# A minibinder against a DUF3090 family protein

The starting design is an 81-residue minibinder that lies along a strand of its target, a DUF3090 family protein from a Chloroflexota bacterium. All structures and binding effects here are computed, not measured.

Target sequence: MPDDRAYARHDLGVCAFVEPESVGPPGRRFFRLRASGEHGSALLWLEKEELHELATTIKRLLRTAVRVTGEPVAAASADTRADHDQKVFALSLGHDRSTGRYMLLAQCSDEEDDAIALWIEHDTLDWLADRAFEVCDAGRPRCAFCGAAAPADETHSCPRAN

Starting binder sequence: MKKLKKQFKAIMFRIKYFAKNPSFEVMVSIHKKAEIKILEKFIEEMPDEKELRKVAKIVIKGYKKDSAKLLKEAYKLYKKQ

Predicted complex (target, then binder):
């Protein structure tokens, strides 16, 4: 029997946090997800466009889901060394009815079993999407009065400014 | 040609992972727009791959509906190949 089983090489279990981050100076930013789960931790590097699409997808998926009262999202402490530090090749998101949890599958190369699974509860996933939008918008000027991010090459007319 | 078959296999590997767990109802590829284009190109350029073209058509339908059920059906058919 050829080995036709597919499994994530690494399964982090239920993640206490999955935090999007941008790294580097304006105009030269790199983006990553920093995750810590029951069985390990990971840094998953991805393109801004992929992070934005992830956030959009999460919001679409959660809009149709029954809201589950979740535990508060734990704030991450200072950076620690991660068990995995990988560039993302592909991302998929699934919803497991039996547990009510979501699985983020990060494939890290074109090899079949080179993948990391992250199990994420509803409220953690919702927070992830909100933070991903904020991280993707970082580097745009923000109004000192209302905090709104301005589009590039535009000025913001703030209703709170005198 | 070999690139298209490799890309198709990579897509089916990701689907395989979700298909082996019956509890998944929803599966969304973050790259589904690009993957649909790959699958459409496979269908168009590989006319002799009758069964794999059927698989690709079901995957496209599953991606458009975020349907794990359709992706499980596609994987089941793919596995017979």
């Amino acid at each position: 029997m050829p080995d036709d089983r597919a499994y994530a090489r690494h399964d982090l279990g239920v993640c206490a946090f999955v935090e999007p981050e941008s790294v580097g100076p304006p105009g030269r930013r790199f983006f990553r997800l920093r995750a810590s789960g029951e069985h390990g931790s990971a840094l998953l590097w991805l393109e801004k466009e992929e992070l934005h699409e992830l956030a959009t997808t999460i919001k679409r998926l959660l809009r149709t889901a029954v809201r589950v009262t979740g535990e508060p999202v734990a704030a991450a402490s200072a950076d620690t060394r991660a068990d995995h530090d990988q560039k993302v090749f592909a991302l998929s998101l699934g919803h497991d009815r039996s547990t009510g949890r979501y699985m983020l599958l990060a494939q890290c190369s074109d090899e079949e079993d080179d993948a990391i699974a992250l199990w994420i509860e509803h409220d953690t996933l919702d927070w992830l999407a909100d933070r991903a939008f904020e991280v993707c918008d970082a580097g745009r000027p923000r109004c000192a009065f209302c905090g709104a991010a301005a589009p590039a090459d535009e000025t913001h007319s703030c209703p709170r400014a005198n | 040609m070999k690139k298209l078959k490799k890309q198709f296999k990579a897509i089916m590997f990701r689907i395989k992972y979700f298909a082996k767990n019956p509890s998944f109802e929803v599966m969304v590829s973050i790259h589904k727009k690009a993957e649909i284009k790959i699958l459409e190109k496979f269908i168009e350029e590989m006319p002799d791959e009758k069964e794999l073209r059927k698989v690709a058509k079901i995957v496209i339908k599953g991606y458009k509906k975020d349907s794990a059920k359709l992706l499980k059906e596609a994987y089941k058919l793919y596995k017979k190949q």

Target residues are labelled as such; all others are the binder's. The stretch from S23 to I30 forms backbone hydrogen bonds with target R97, H95, L93 and L91. From the first helix, Y17 and F18 rest against target M103 and L105. Salt bridges join K6 to target D110 and D66 to target R60.

## The strand and its approaches

The first variant combines F13A and F24I. F13, in the first helix, lies against target E112 and D113, while F24, in the loop before the strand, covers target G94, H95, D96, M103 and W119. In the model, the pair renders the binder about as sticky as before, and the starting design remains the running best. A13 keeps target E112, and I24 only target H95 and D96. The contacts do not explain why losing both rings costs so little.

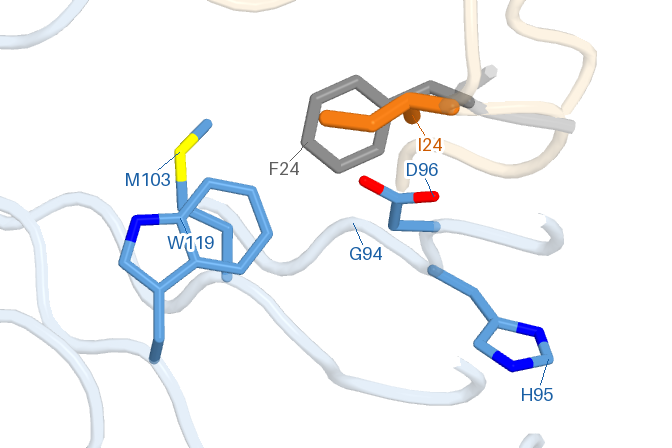
F24I beside target G94, H95, D96, M103 and W119, with the old side chain gray, the new one orange and target residues blue. Here and below, any dashes link polar atoms that lie close in one sampled model; the description keeps to bonds found in a majority of the models.

F24L replaces the same loop ring, and K32L removes a second-helix positive charge near target R60. The predicted verdict is detrimental, and both are dropped. L24 touches only target D96 and W119, L32 has no stable partner, and S23 shifts a hydrogen bond from target S98 to target D96. Poorer loop packing may contribute, but isoleucine also sheds contacts without a penalty, so the cause is unresolved.

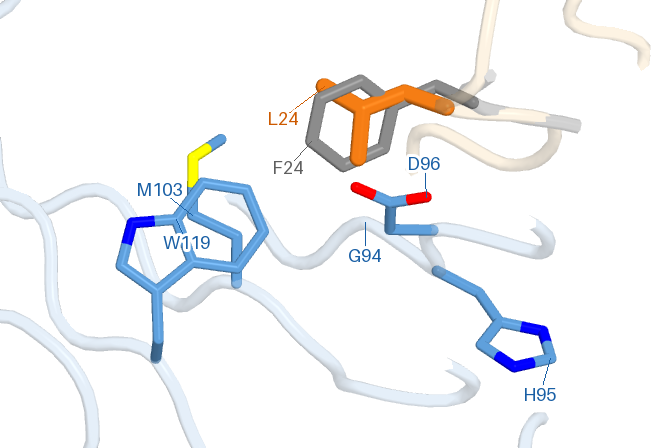
F24L with target G94, H95, D96, M103 and W119.

K6A removes the first helix's salt bridge to target D110, while M27I changes a strand residue that grazes target S92, L93 and G94. For this pair, predicted binding is steady, and neither is kept. A6 makes no lasting contact and I27 only brushes target L93. The salt bridge appears dispensable, perhaps because water competes well for its charges.

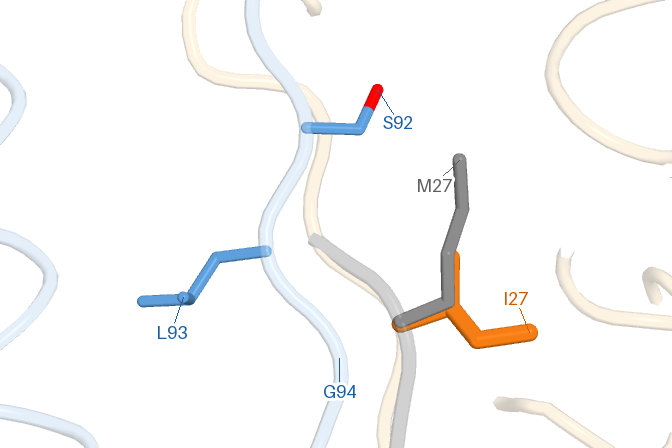
M27I with target S92, L93 and G94.

E25D and V26T alter neighbouring strand residues that both pair with the backbone of target H95. E25 also leans on target R97, and V26 on target L61. Given these replacements, the binder is expected to bind better, and the variant becomes the running best. Those contacts persist, and D25 adds a hydrogen bond to target H95. The shorter acid plausibly places its carboxylate better, although its effect is not separated from that of T26.

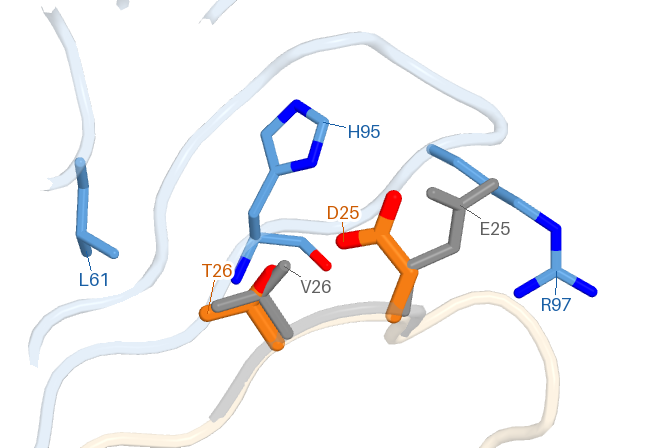
E25D and V26T with target L61, H95 and R97.

N21Y enlarges a loop residue that skims target Y7, and M27L revisits the light strand contact with target S92, L93 and G94. Placed in the running best, the pair seems inconsequential for predicted binding and is set aside. Y21 finds no stable partner and L27 just reaches target L93, so neither appears to add useful packing.

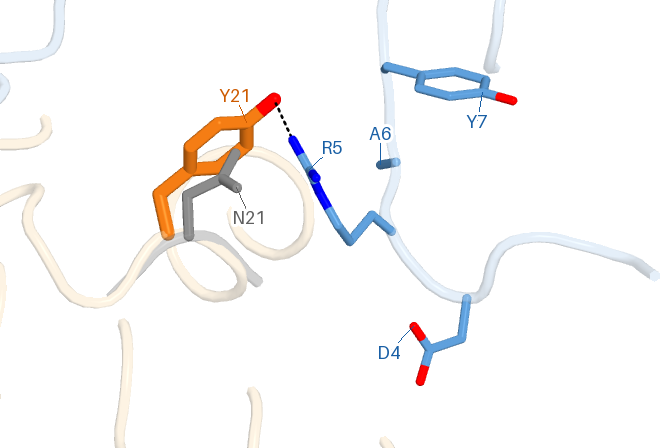
N21Y with target D4, R5, A6 and Y7.

F13Q puts an amide where the ring meets target E112 and D113. With it, D25S removes the acid that bonds to target H95 and rests on target R97. The replacements leave the modelled binder roughly as sticky and are not adopted. Q13 touches target E112, while S25 retains both partners and adds a bond to the backbone of target H95. A short hydrogen-bonding side chain may matter more here than a negative charge.

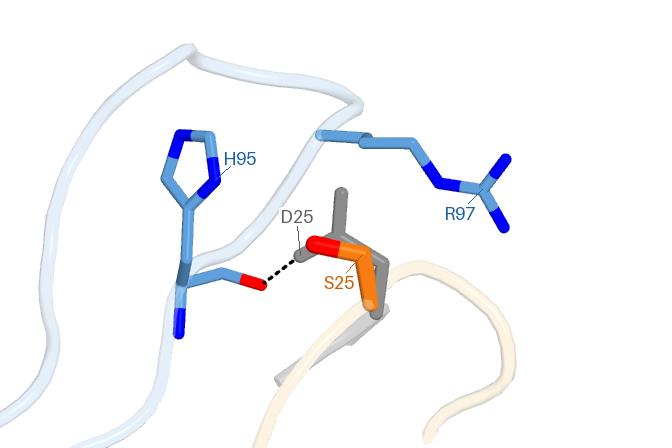
D25S with target H95 and R97.

## The helix face, loops and strand together

F13S shrinks the ring beside target E112 and D113, and M27F introduces one where methionine skirts target S92, L93 and G94. The computed verdict is beneficial, and both join the running best. S13 still touches target E112, F27 settles against target S92, and K16 gains a salt bridge to target D113, though R14 loses its hydrogen bond to target Q107. Firmer strand packing or better access to the acidic loop could explain the gain; neither replacement is tested alone.

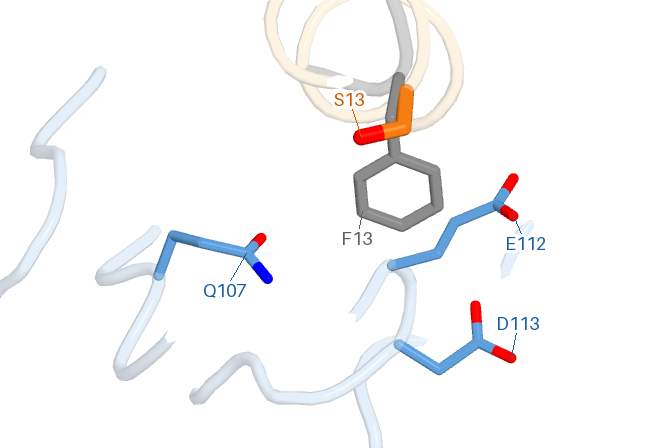
F13S with target Q107, E112 and D113.

S13N changes the new contact with target E112. S23G strips the side chain from a loop residue that bonds to target S98 and the backbone of target R97. Computed binding holds level, so the running best stands. N13 still meets target E112, and G23 keeps the backbone bond while losing target S98. That suggests the serine's extra contact contributes little.

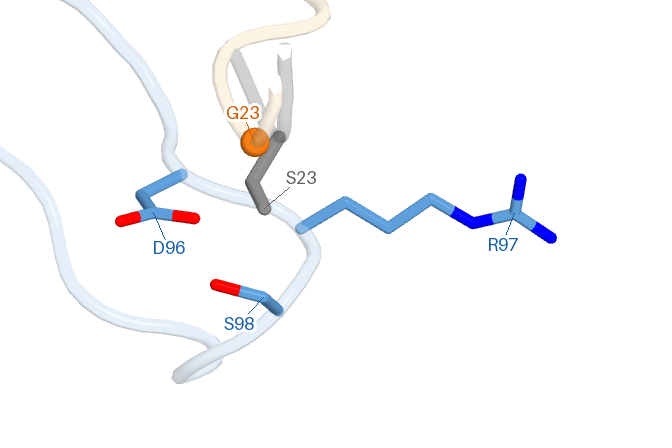
S23G with target D96, R97 and S98.

R14Y and F24Y introduce tyrosines. R14, on the first helix, lies over target A90 and Q107, and F24 occupies its patch on target G94, H95, D96, M103 and W119. With these replacements, the binder is predicted to bind worse, and neither is retained. Y14 keeps the same partners, but Y24 loses target G94, and F18 withdraws from target S92, L93 and G94. Either tyrosine might disturb F18, one through its rigid bulk and the other through its added hydroxyl.

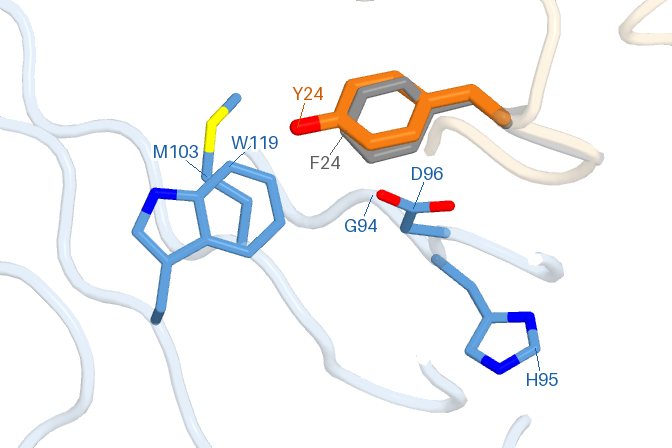
F24Y with target G94, H95, D96, M103 and W119.

K16G removes a helix lysine that touches target A6 and forms salt bridges with target E112 and D113. V28H replaces a strand valine nestled against target T57 and L61. The pair appears to make little difference to predicted binding and is not carried forward. G16 has no stable contact, while H28 keeps target T57 and the backbone bond to target L93. Preserved strand pairing, and a new bridge from K6 to target E111, may cushion the losses.

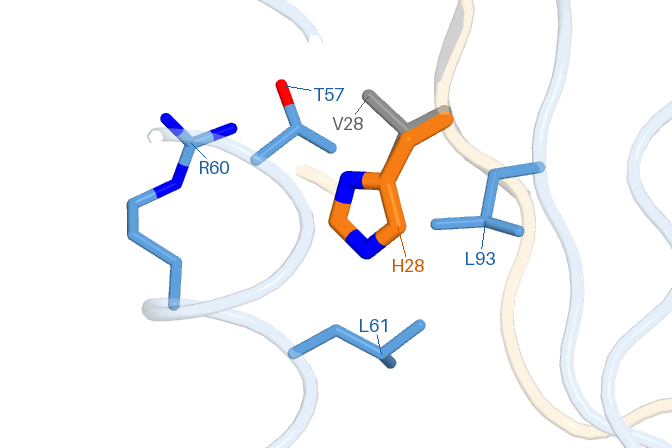
V28H with target T57, R60, L61 and L93.

F24P replaces the loop ring that reaches target M103 and W119, while K32R keeps a positive charge near target R60. In the prediction, they render the binder far less sticky, and both are discarded. P24 only grazes target H95 and D96, F18 loses target L93 and L105, and R32 still faces a like charge. Proline is the likelier cause, since it both gives up packing and constrains the backbone just before the strand.

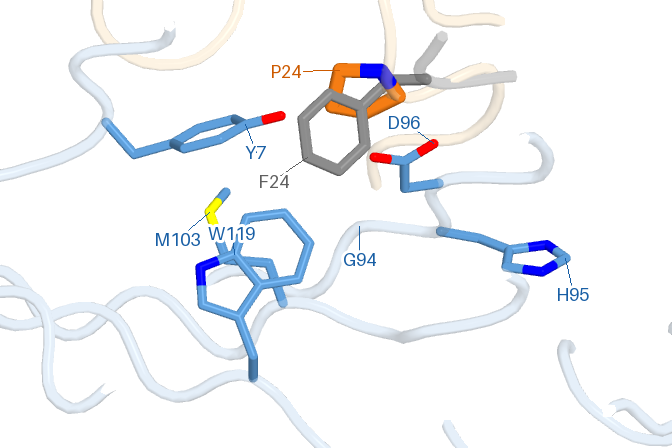
F24P with target Y7, G94, H95, D96, M103 and W119.

R14Q changes the helix contact with target A90 and Q107. H31N changes a residue just past the strand that sits against target E50, A90 and L91. The predicted verdict is inconsequential, leaving the running best unchanged. Q14 moves to target S92, and N31 loses the ring's packing but preserves its hydrogen bonds to target E50 and the backbone of target L91. Those polar links may be what position 31 chiefly supplies.

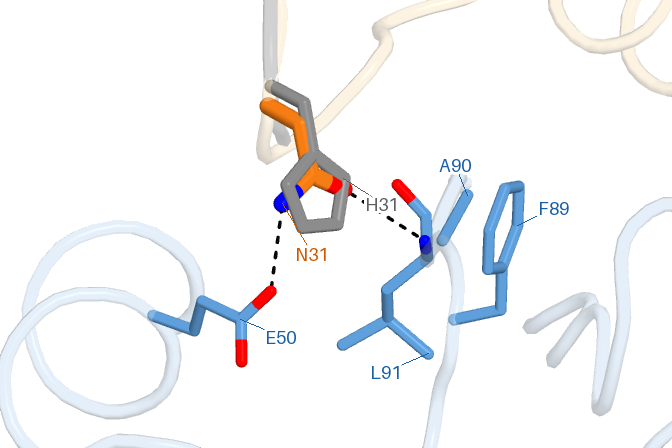
H31N with target E50, F89, A90 and L91.

Y17L replaces a helix tyrosine that spans target A6, Y7, A8, L105 and A115 and bonds to the backbone of target E112. D25Q lengthens and neutralizes the side chain bonded to target H95. For this variant, predicted binding is far lower, and it is dropped. L17 reaches only target Y7 and L105, and Q25 keeps the backbone pairing but loses the extra bond. Salt bridges from K16 to target D113 and K20 to target D4 also disappear. Losing the tyrosine's broad coverage probably matters, though Q25 may share the blame.

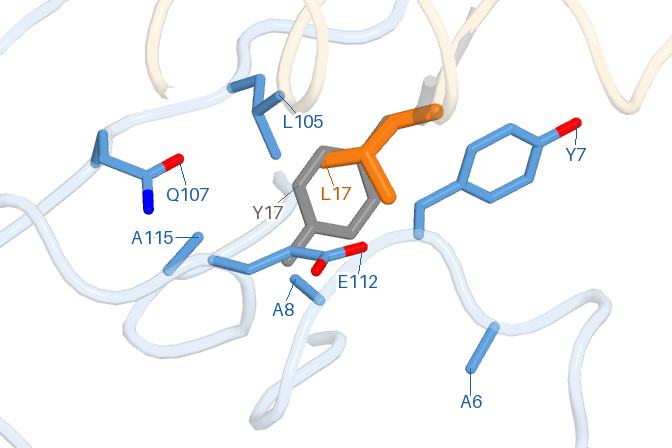
Y17L with target A6, Y7, A8, L105, Q107, E112 and A115.

K16Y puts a ring in place of the lysine bridging target E112 and D113, and F27W enlarges the ring resting on target S92. Given both, the binder is expected to bind far worse, so neither stays. Y16 touches only target A6, W27 makes glancing contact with target L93 and G94, and K20 lets go of target D4 and R5. Since the glycine variant tolerates losing the K16 bridges, poor accommodation of one or both bulky rings is the more plausible explanation.

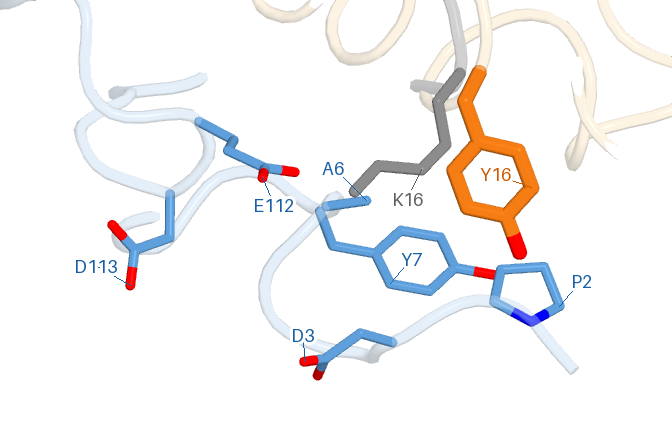
K16Y with target P2, D3, A6, Y7, E112 and D113.

## Around the target helix and the acidic loop

D66E lengthens the loop acid paired with target R60, and K72R changes a fourth-helix residue with no stable target contact. In the running best, the pair seems favorable to predicted binding, and both are carried forward. E66 keeps the salt bridge, R72 still has no partner on the target, and T26 loses target L61. The longer acid may reach more comfortably, but the contacts do not account for the gain.

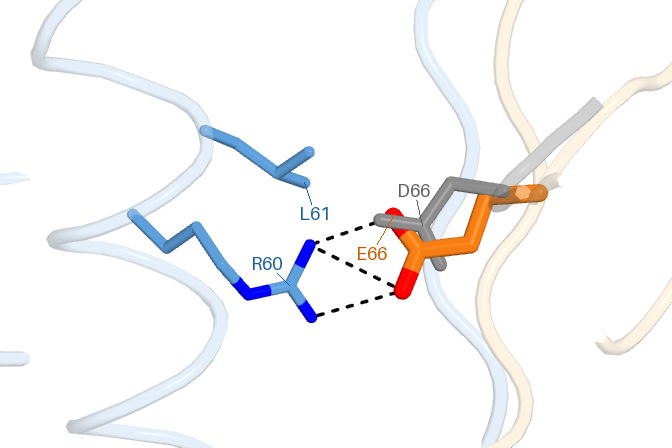
D66E with target R60 and L61.

A10V enlarges a first-helix residue with no lasting target contact, while T26A trims one now held only by backbone pairing with target H95. The modelled binder comes out no more or less sticky, and neither is kept. V10 meets target E111 and E112, Y17 loses target A115, and A26 preserves the pairing. Position 26 seems to work mainly through its backbone.

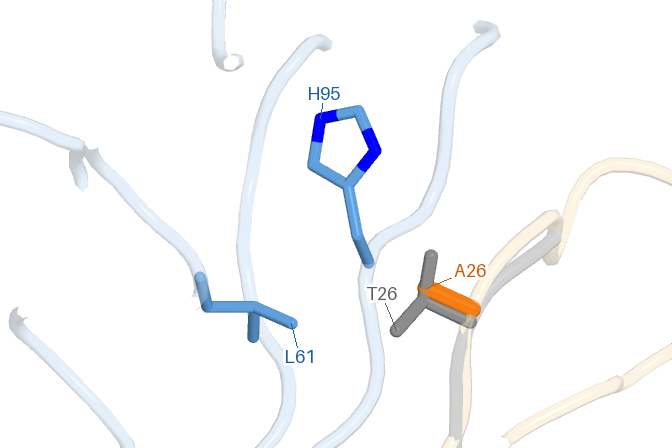
T26A with target L61 and H95.

## The whole interface

The overall best design carries F13S, E25D, V26T, M27F, D66E and K72R. It is predicted to bind far better than the starting design, with a confidently modelled interface.

Final binder sequence: MKKLKKQFKAIMSRIKYFAKNPSFDTFVSIHKKAEIKILEKFIEEMPDEKELRKVAKIVIKGYKKESAKLLREAYKLYKKQ

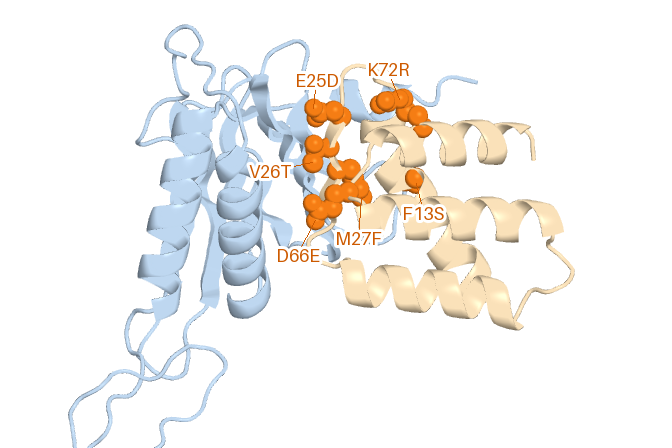
The final complex, with the target pale blue, the binder pale orange and side chains that differ from the start as orange spheres.

The predictions favor a binder that pairs its backbone along target L91 to R97 and covers the adjoining hydrophobic surface with Y17, F18 and F24. V28 and I30 extend that packing to the target helix around target T57. F18 and I30 are never replaced, so their importance is inferred from contacts alone; the other preferences rest on paired replacements.

The favored side chains are a short hydrogen-bonding one at 25 for target H95, phenylalanine at 27 together with serine at 13, and glutamate at 66 facing target R60, accompanied by arginine at 72. Position 31 accepts either histidine or asparagine as a polar partner for target E50, while positions 6, 23 and 26 tolerate smaller side chains.

The predictions argue most strongly against variants with proline at 24, leucine at 17 with glutamine at 25, or tyrosine at 16 with tryptophan at 27. Variants with leucine or tyrosine at 24 also fare worse, leaving phenylalanine the best-supported choice there, although isoleucine is tolerated in one pairing.